Reading a nanobody interface on the LexA DNA-binding domain, one mutant at a time

The target is the DNA-binding domain of LexA, the bacterial repressor that controls the SOS response to DNA damage. The binder is a nanobody, a single antibody domain of 124 residues. Both chains are numbered sequentially from their first residue.

Target sequence: MTKALLLTKKQLKVYDFINSHIDKERVPPTVREIAAHYKSVHSNVWRILRSLESSGYIKIHPAKPRGIEVLK

The site combines a helical face, with Lys9, Leu12, Lys13, Tyr15 and Asp16, and loop residues Thr2 to Thr8, Tyr57 and Leu71. Much of it is greasy, notably the leucines at 5, 6, 7 and 12, but Lys9, Lys13 and Asp16 add charge.

Starting binder sequence: QVQLQQSGGGLVQAGGSLRLSCAASGRGSPIYLTGWFRQAPGKEREFVGGINFAEGTTTYADSVRGRFTISRDDAKATVYLQMNSLKPEDTAVYYCATAFKSSTTFYESNFDIWGQGTQVTVSS

In silico complex, binder last:
Amino acid sequence: MTKALLLTKKQLKVYDFINSHIDKERVPPTVREIAAHYKSVHSNVWRILRSLESSGYIKIHPAKPRGIEVLK
Amino acid sequence: QVQLQQSGGGLVQAGGSLRLSCAASGRGSPIYLTGWFRQAPGKEREFVGGINFAEGTTTYADSVRGRFTISRDDAKATVYLQMNSLKPEDTAVYYCATAFKSSTTFYESNFDIWGQGTQVTVSS
């Protein structure tokens, strides 16, 4: 399975935030926390998260609290 | 690891065009920067142009601005350097390089991996 190596600006910024949050807080951010950080609405954040998932960098676990997983 | 495979070089007459390719493959972090550098015999390697994916911007050295254009094909994980209006002084080995972290500058030390180089020769 091949990850997309070239991402859009918005995908990269959200990916950076997710990784930074995990590094600092030792858990992934919630959608609410991502939205607050970028002062964006939840629907825009979800669109970017789904694009990161389809690009192979994260998996979203819908039934789990803090369900964003960064894929290796 | 990510590897870079370069292609597209060769011999061309002055005034001509070439498109260089820098294809990324493998596994790892996403690419944040791609830079193009060149080195003529006996000279220091110099920056030609680059793309910052996190900012969505391209930057060019003064000597090539208006003649060279950087583009991307995400499906192929490839960055291109379109070189138009080539001059004999553009003759050099061209290198692409990538960084896995964001930076506002294209200093050589910011880049994590380098392509193998491709010769561009511009005859008069």

In the starting model, the binder's first loop (CDR1) supplies Pro30, which nestles among the target's Leu7, Leu12, Tyr15 and Tyr57. Beside it, Ile31 lies against Leu6 and pairs backbone to backbone with Leu5, while Tyr32 meets Leu12 and hydrogen-bonds to Asp16. From the second loop (CDR2), Phe53 covers Leu6, Ala54 touches Leu12, and Glu55 forms a salt bridge with Lys13. The framework helps too: Arg72 reaches the backbone of Leu7, Asp74 lies against Leu6, and Ala77 against Leu5.

All structures here are models, and every effect on binding is a computed estimate, not a laboratory measurement. Each mutant is compared with the parent, meaning the best design so far.

The first mutant carries two swaps, L33M in CDR1 and A54Y in CDR2. If L33M and A54Y were made together, binding to the target would probably be improved, so this mutant becomes the parent. Residue 33 has no steady target contact before or after. At 54, alanine reaches only the target's Leu12, whereas tyrosine also covers Lys13 and Asp16. The larger side chain may explain the gain, but the swaps are not tested apart.

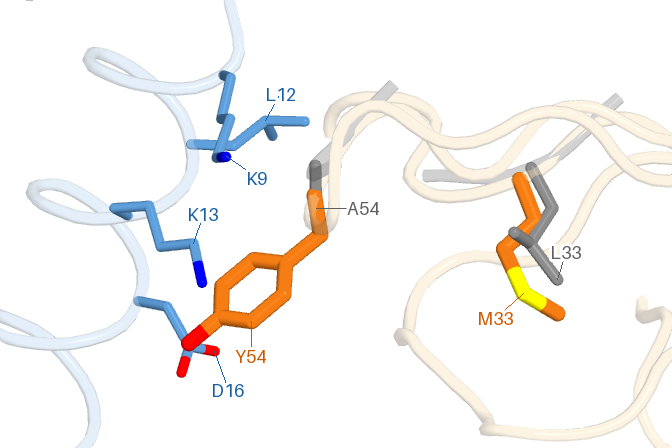
L33M and A54Y, with the old side chains in gray, the new ones in orange and the target's Lys9, Leu12, Lys13 and Asp16 in blue. The close-ups each come from a single predicted structure, whose polar contacts are dashed; the description keeps to bonds found in a majority of the models.

The next mutant returns to the same position with Y54F. The binder bearing Y54F is predicted to stick to the target better than the parent, and it is carried forward. Phenylalanine keeps tyrosine's contacts with the target's Leu12, Lys13 and Asp16, and the backbone at 54 now hydrogen-bonds to Lys13. The binder's Tyr32 also regains a hydrogen bond to Asp16. Perhaps the ring matters here and the hydroxyl does not.

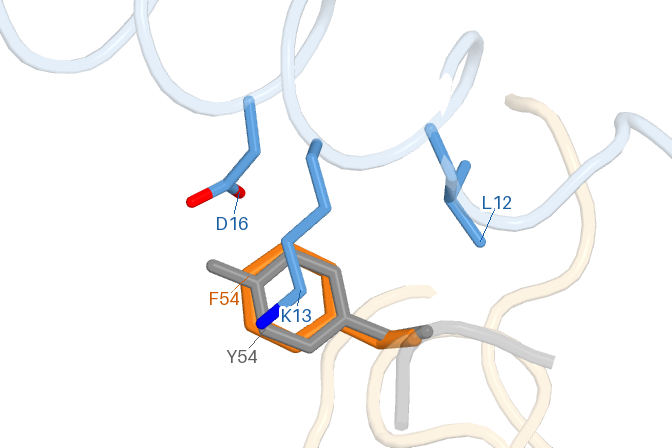
Y54F, shown with the target's Leu12, Lys13 and Asp16.

T104S sits in the third loop, CDR3. Following T104S, the target is expected to be bound about as well as by the parent, which stays in place. Neither threonine nor serine has a steady target contact. Both are small and carry a hydroxyl, so a change this mild, away from the target, plausibly matters little.

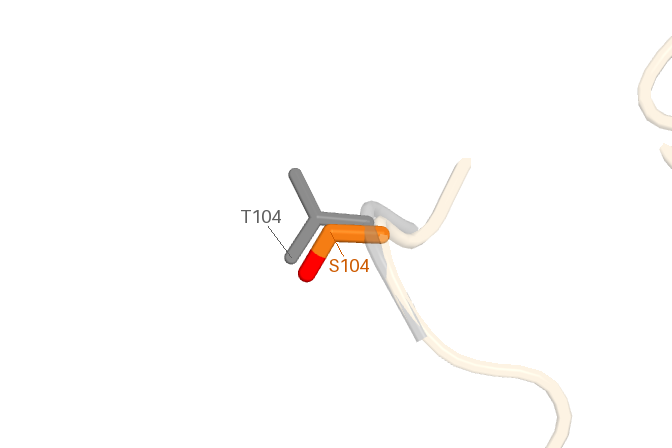
T104S, with no target residue close enough to be drawn.

Now to the centre of CDR1, with P30I. Predicted binding affinity following P30I turns out much lower, and the parent is kept. Proline touches the target's Leu7, Leu12, Tyr15 and Tyr57; isoleucine keeps all of these except Leu12. The neighbouring Tyr32 also loses its contact and hydrogen bond with Asp16. Isoleucine is greasy too, so the likelier problem is its bulkier, more flexible shape.

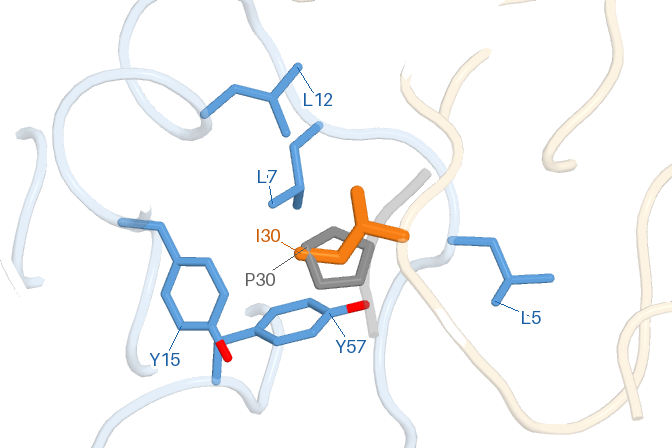
P30I, shown with the target's Leu5, Leu7, Leu12, Tyr15 and Tyr57.

P30M tries a longer, unbranched side chain at the same place. Note re P30M: it is predicted to weaken affinity for the target greatly, so the parent stands. The model does not settle on a reliable placement for methionine, so no new contacts can be read. The result is still consistent with a spot that suits proline's compact, rigid ring.

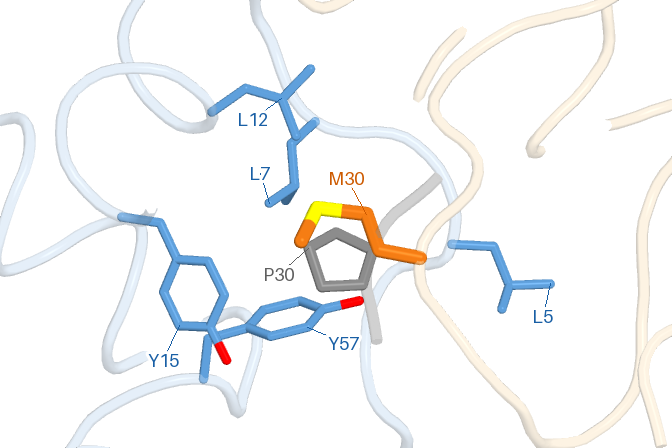
P30M, shown with the target's Leu5, Leu7, Leu12, Tyr15 and Tyr57.

One residue along is I31F. If I31F were made, binding to the target would probably be badly compromised, and the parent is unchanged. Phenylalanine keeps the backbone pairing with the target's Leu5 and the contact with Leu6, and even adds side-chain contact with Leu5. The contacts therefore do not explain the drop. The larger ring may simply fit poorly.

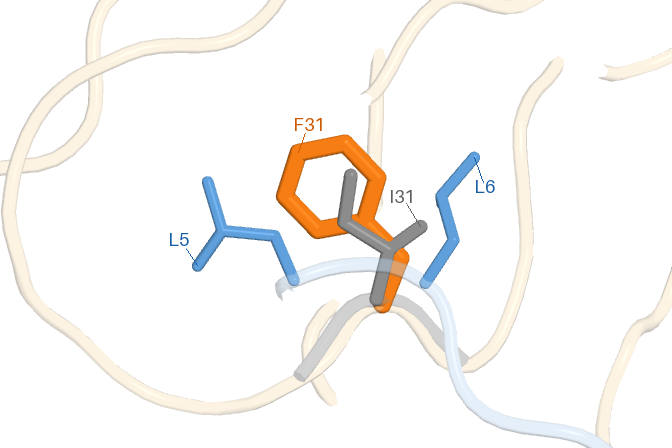
I31F, shown with the target's Leu5 and Leu6.

The next mutant combines I31Y in CDR1 with E55Y in CDR2. The binder bearing I31Y and E55Y is predicted to stick to the target far worse than the parent, which remains. In the parent, Ile31 meets the target's Leu5 and Leu6, while Glu55 has a salt bridge with Lys13 and a backbone hydrogen bond to Lys9. Neither tyrosine is placed reliably. Tyrosine cannot replace glutamate's negative charge, which may contribute, but the pair leaves the blame unassigned.

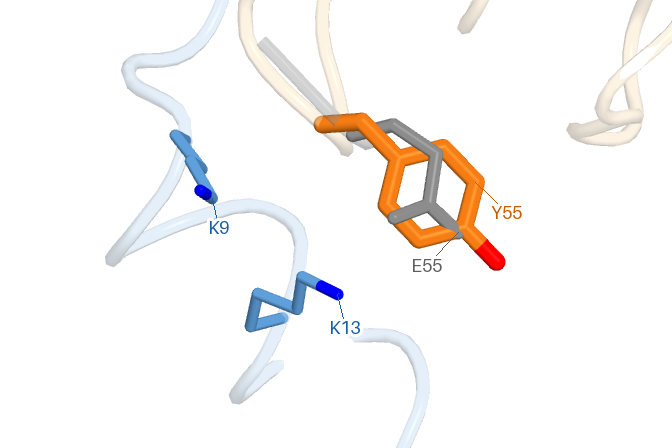
E55Y, laid onto the pose of the earlier design and shown with the target's Lys9 and Lys13.

F53V shortens a side chain in CDR2. Following F53V, the target is expected to be bound far worse than by the parent, so the swap is dropped. Phe53 lies against the target's Leu6; valine instead touches Lys9 and Leu12. Arg72 of the binder picks up contact with Leu6, but the backbone hydrogen bond from Glu55 to Lys9 disappears. Valine is probably too small to do the ring's job at Leu6.

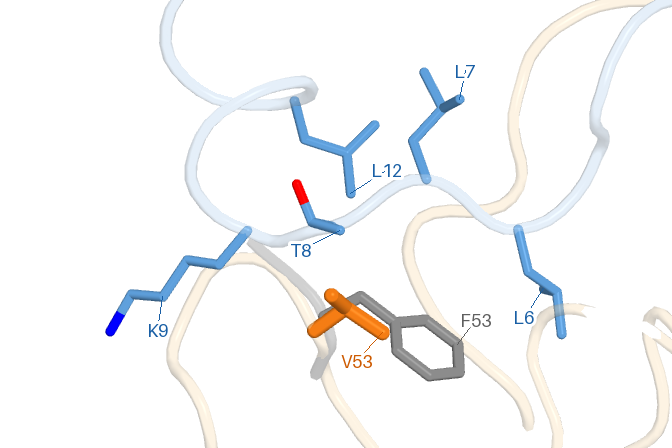
F53V, shown with the target's Leu6, Leu7, Thr8, Lys9 and Leu12.

F54K puts a positive charge where the parent has a ring. Predicted binding affinity following F54K turns out lower, though not drastically, and the parent holds. Lysine still touches the target's Leu12, Lys13 and Asp16, and it gains a salt bridge with Asp16. It loses the backbone hydrogen bond to Lys13. A likely cost is placing a positive charge near the positive Lys13 while giving up the greasy ring.

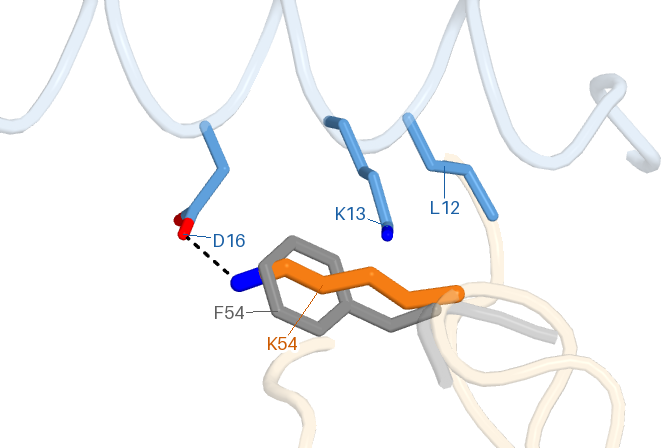
F54K, shown with the target's Leu12, Lys13 and Asp16.

A double mutant follows, with P30I again and F54D. Note re P30I with F54D: together they are predicted to weaken affinity for the target greatly, and the parent stays. Neither new side chain has a dependable position in the model. P30I alone is already predicted to be very costly, so this mutant cannot show how much aspartate adds. Exchanging a greasy ring for a small charged group beside Leu12 is unlikely to help.

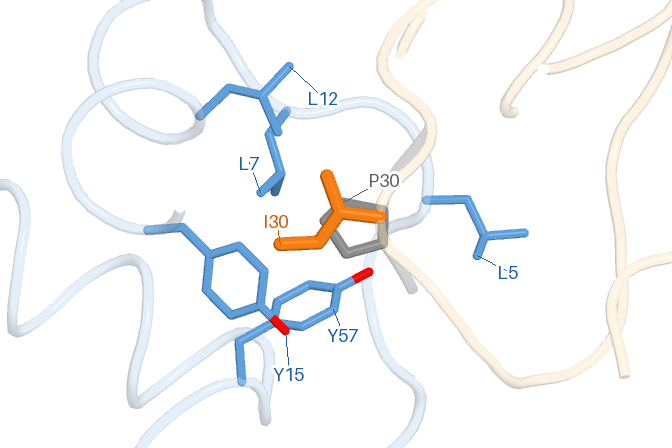
P30I, laid onto the pose of the earlier design and shown with the target's Leu5, Leu7, Leu12, Tyr15 and Tyr57.

G56S changes a CDR2 residue that only grazes the target's Lys9. If G56S were made, binding to the target would probably be more or less untouched, and the parent is retained. Serine makes the same light contact. The backbone hydrogen bond from the binder's Glu55 to Lys9 is lost in this model, apparently without much penalty. Serine's small size may be why the position tolerates it.

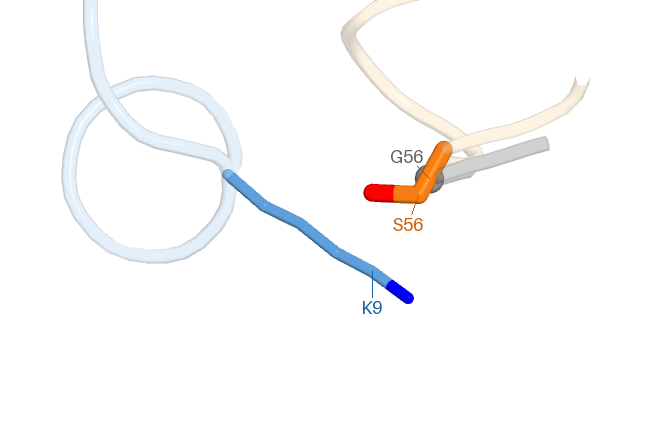
G56S, shown with the target's Lys9.

S29F in CDR1 is paired with F54L in CDR2. The binder bearing S29F and F54L is predicted to stick to the target worse than the parent, so neither swap is kept. At 29, phenylalanine adds only a light touch on the target's Tyr15 to those on Leu5 and Tyr57. At 54, leucine keeps the contacts with Leu12, Lys13 and Asp16 but not the backbone hydrogen bond to Lys13. Losing the aromatic ring may hurt, though the two effects are not separated.

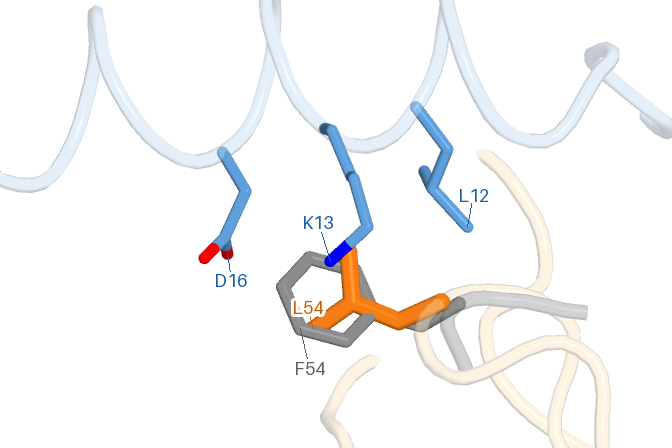
F54L, shown with the target's Leu12, Lys13 and Asp16.

G28P places a proline early in CDR1. Following G28P, the target is expected to be bound far worse than by the parent, which is kept. Gly28 only brushes the target's Lys3 and Tyr57. Proline gains contact with Leu5, as does the binder's Ala77, so contacts alone do not account for the loss. Proline is much more rigid than glycine, and the loop may not tolerate that.

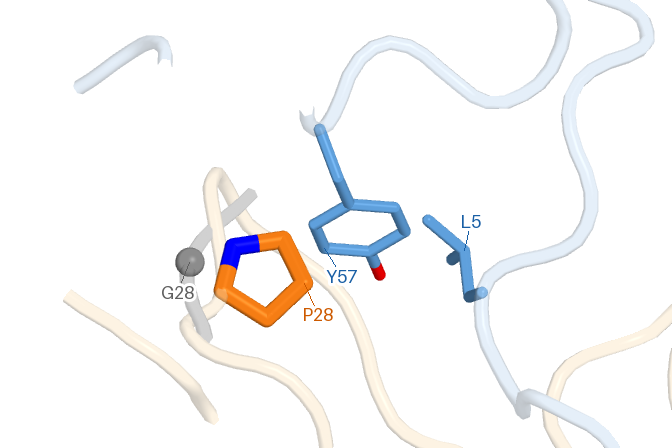
G28P, shown with the target's Leu5 and Tyr57.

R27L lies at the edge of CDR1. Predicted binding affinity following R27L turns out higher, and this mutant becomes the new parent. Arg27 has no steady target contact, whereas leucine lightly meets the target's Leu5 and Tyr57. The backbone pairing also shifts: Ile31 loses its bond with Leu5, while the binder's Asp74 gains one with Leu6. A greasy side chain probably suits these neighbours better than a charged one.

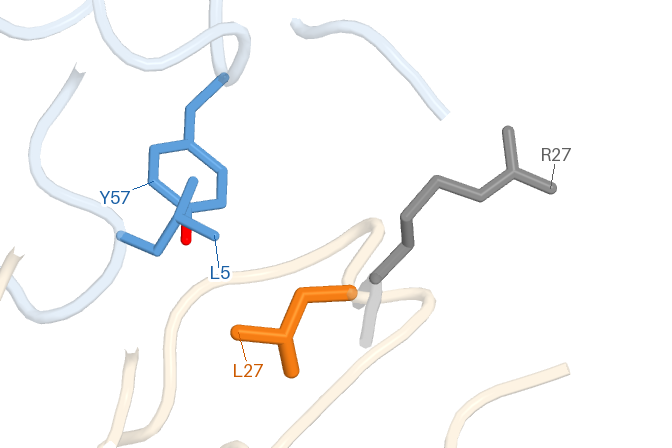
R27L, shown with the target's Leu5 and Tyr57.

With that parent, P30L tests another greasy side chain at 30. Note re P30L: it is predicted to weaken affinity for the target greatly, and the parent is unchanged. Proline's contacts with the target's Leu7, Leu12, Tyr15 and Tyr57 have no reliable replacement, because the model does not place leucine with confidence. Again, greasiness without proline's compact ring seems not to be enough.

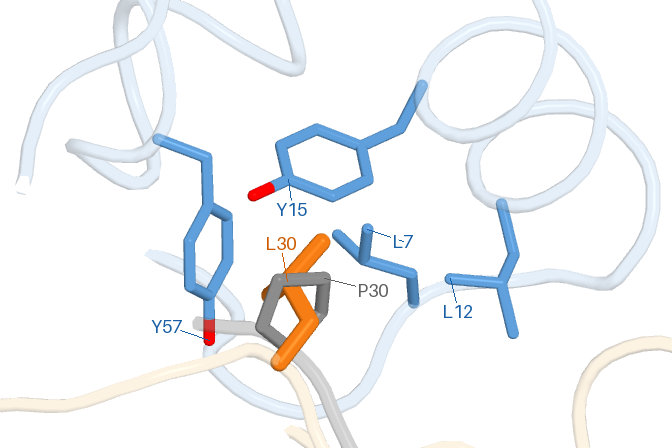
P30L, laid onto the pose of the earlier design and shown with the target's Leu7, Leu12, Tyr15 and Tyr57.

F53W and G56V alter CDR2 together. If F53W and G56V were made, binding to the target would probably be severely compromised, so the parent stands. Tryptophan leaves the target's Leu6 and only skims Lys9 and Leu12, while Val56 settles against Lys9. Leu27, Gly28 and Arg72 of the binder gain contacts, but Asp74 loses its hold on Leu6. Tryptophan's extra size may be the trouble, though Val56 could share the blame.

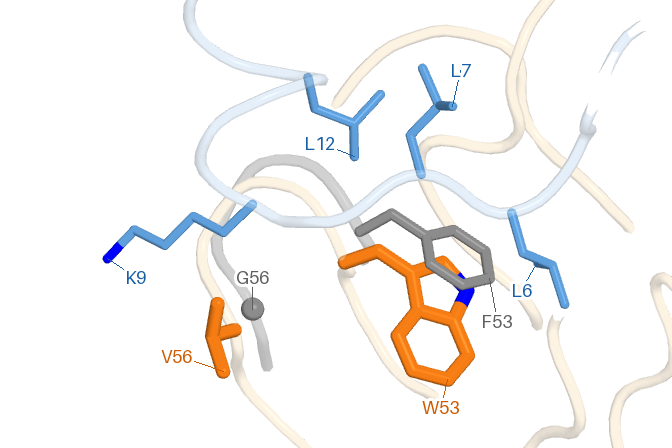
F53W and G56V, shown with the target's Leu6, Leu7, Lys9 and Leu12.

P30W offers the largest side chain at 30. The binder bearing P30W is predicted to stick to the target far worse than the parent, which is kept. Tryptophan has no trustworthy placement in the model. It is much bulkier than proline, so it probably cannot occupy the same space between the target's leucines and tyrosines.

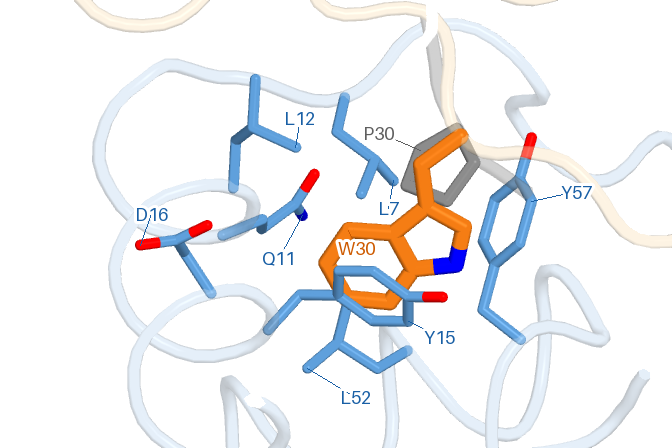
P30W, laid onto the pose of the earlier design and shown with the target's Leu7, Gln11, Leu12, Tyr15, Asp16, Leu52 and Tyr57.

The best design overall is therefore the R27L mutant, which also carries L33M and phenylalanine at 54. It is predicted to bind far better than the starting design, and its modelled interface is confident.

Final binder sequence: QVQLQQSGGGLVQAGGSLRLSCAASGLGSPIYMTGWFRQAPGKEREFVGGINFFEGTTTYADSVRGRFTISRDDAKATVYLQMNSLKPEDTAVYYCATAFKSSTTFYESNFDIWGQGTQVTVSS

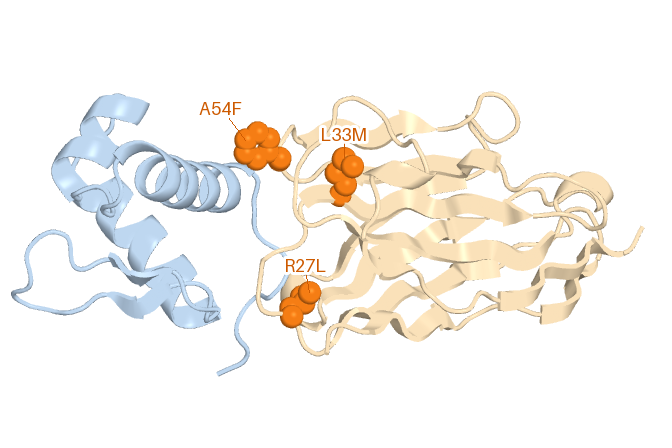
The whole final complex, with the target in pale blue, the binder in pale orange and the side chains that differ from the start as orange spheres.

What does this target want from a binder? The predictions favor proline at 30, set among the target's Leu7, Leu12, Tyr15 and Tyr57; every replacement tried there, alone or in a pair, is predicted to be far worse. They favor a flat aromatic side chain at 54 over Leu12, Lys13 and Asp16, with phenylalanine ahead of tyrosine. Lysine is predicted to be worse there, while leucine and aspartate were tried only alongside other swaps.

At 53, phenylalanine against Leu6 is favored. Valine loses that contact, and so does tryptophan, though tryptophan came with G56V. At 31, isoleucine is favored over phenylalanine, and probably over tyrosine, which was tested only with E55Y. Keeping Glu55 near Lys9 and Lys13 is reasonable but unproven, since no mutant isolates it. At 27, a greasy leucine near Leu5 and Tyr57 is favored over arginine.

The things to avoid are bulk at 30, a rigid proline at 28, and a positive charge at 54 beside Lys13. Serine in place of Gly56 or Thr104 is predicted to make little difference. More broadly, added contacts do not guarantee a better prediction: I31F and G28P both gain some, yet both are predicted to bind far worse.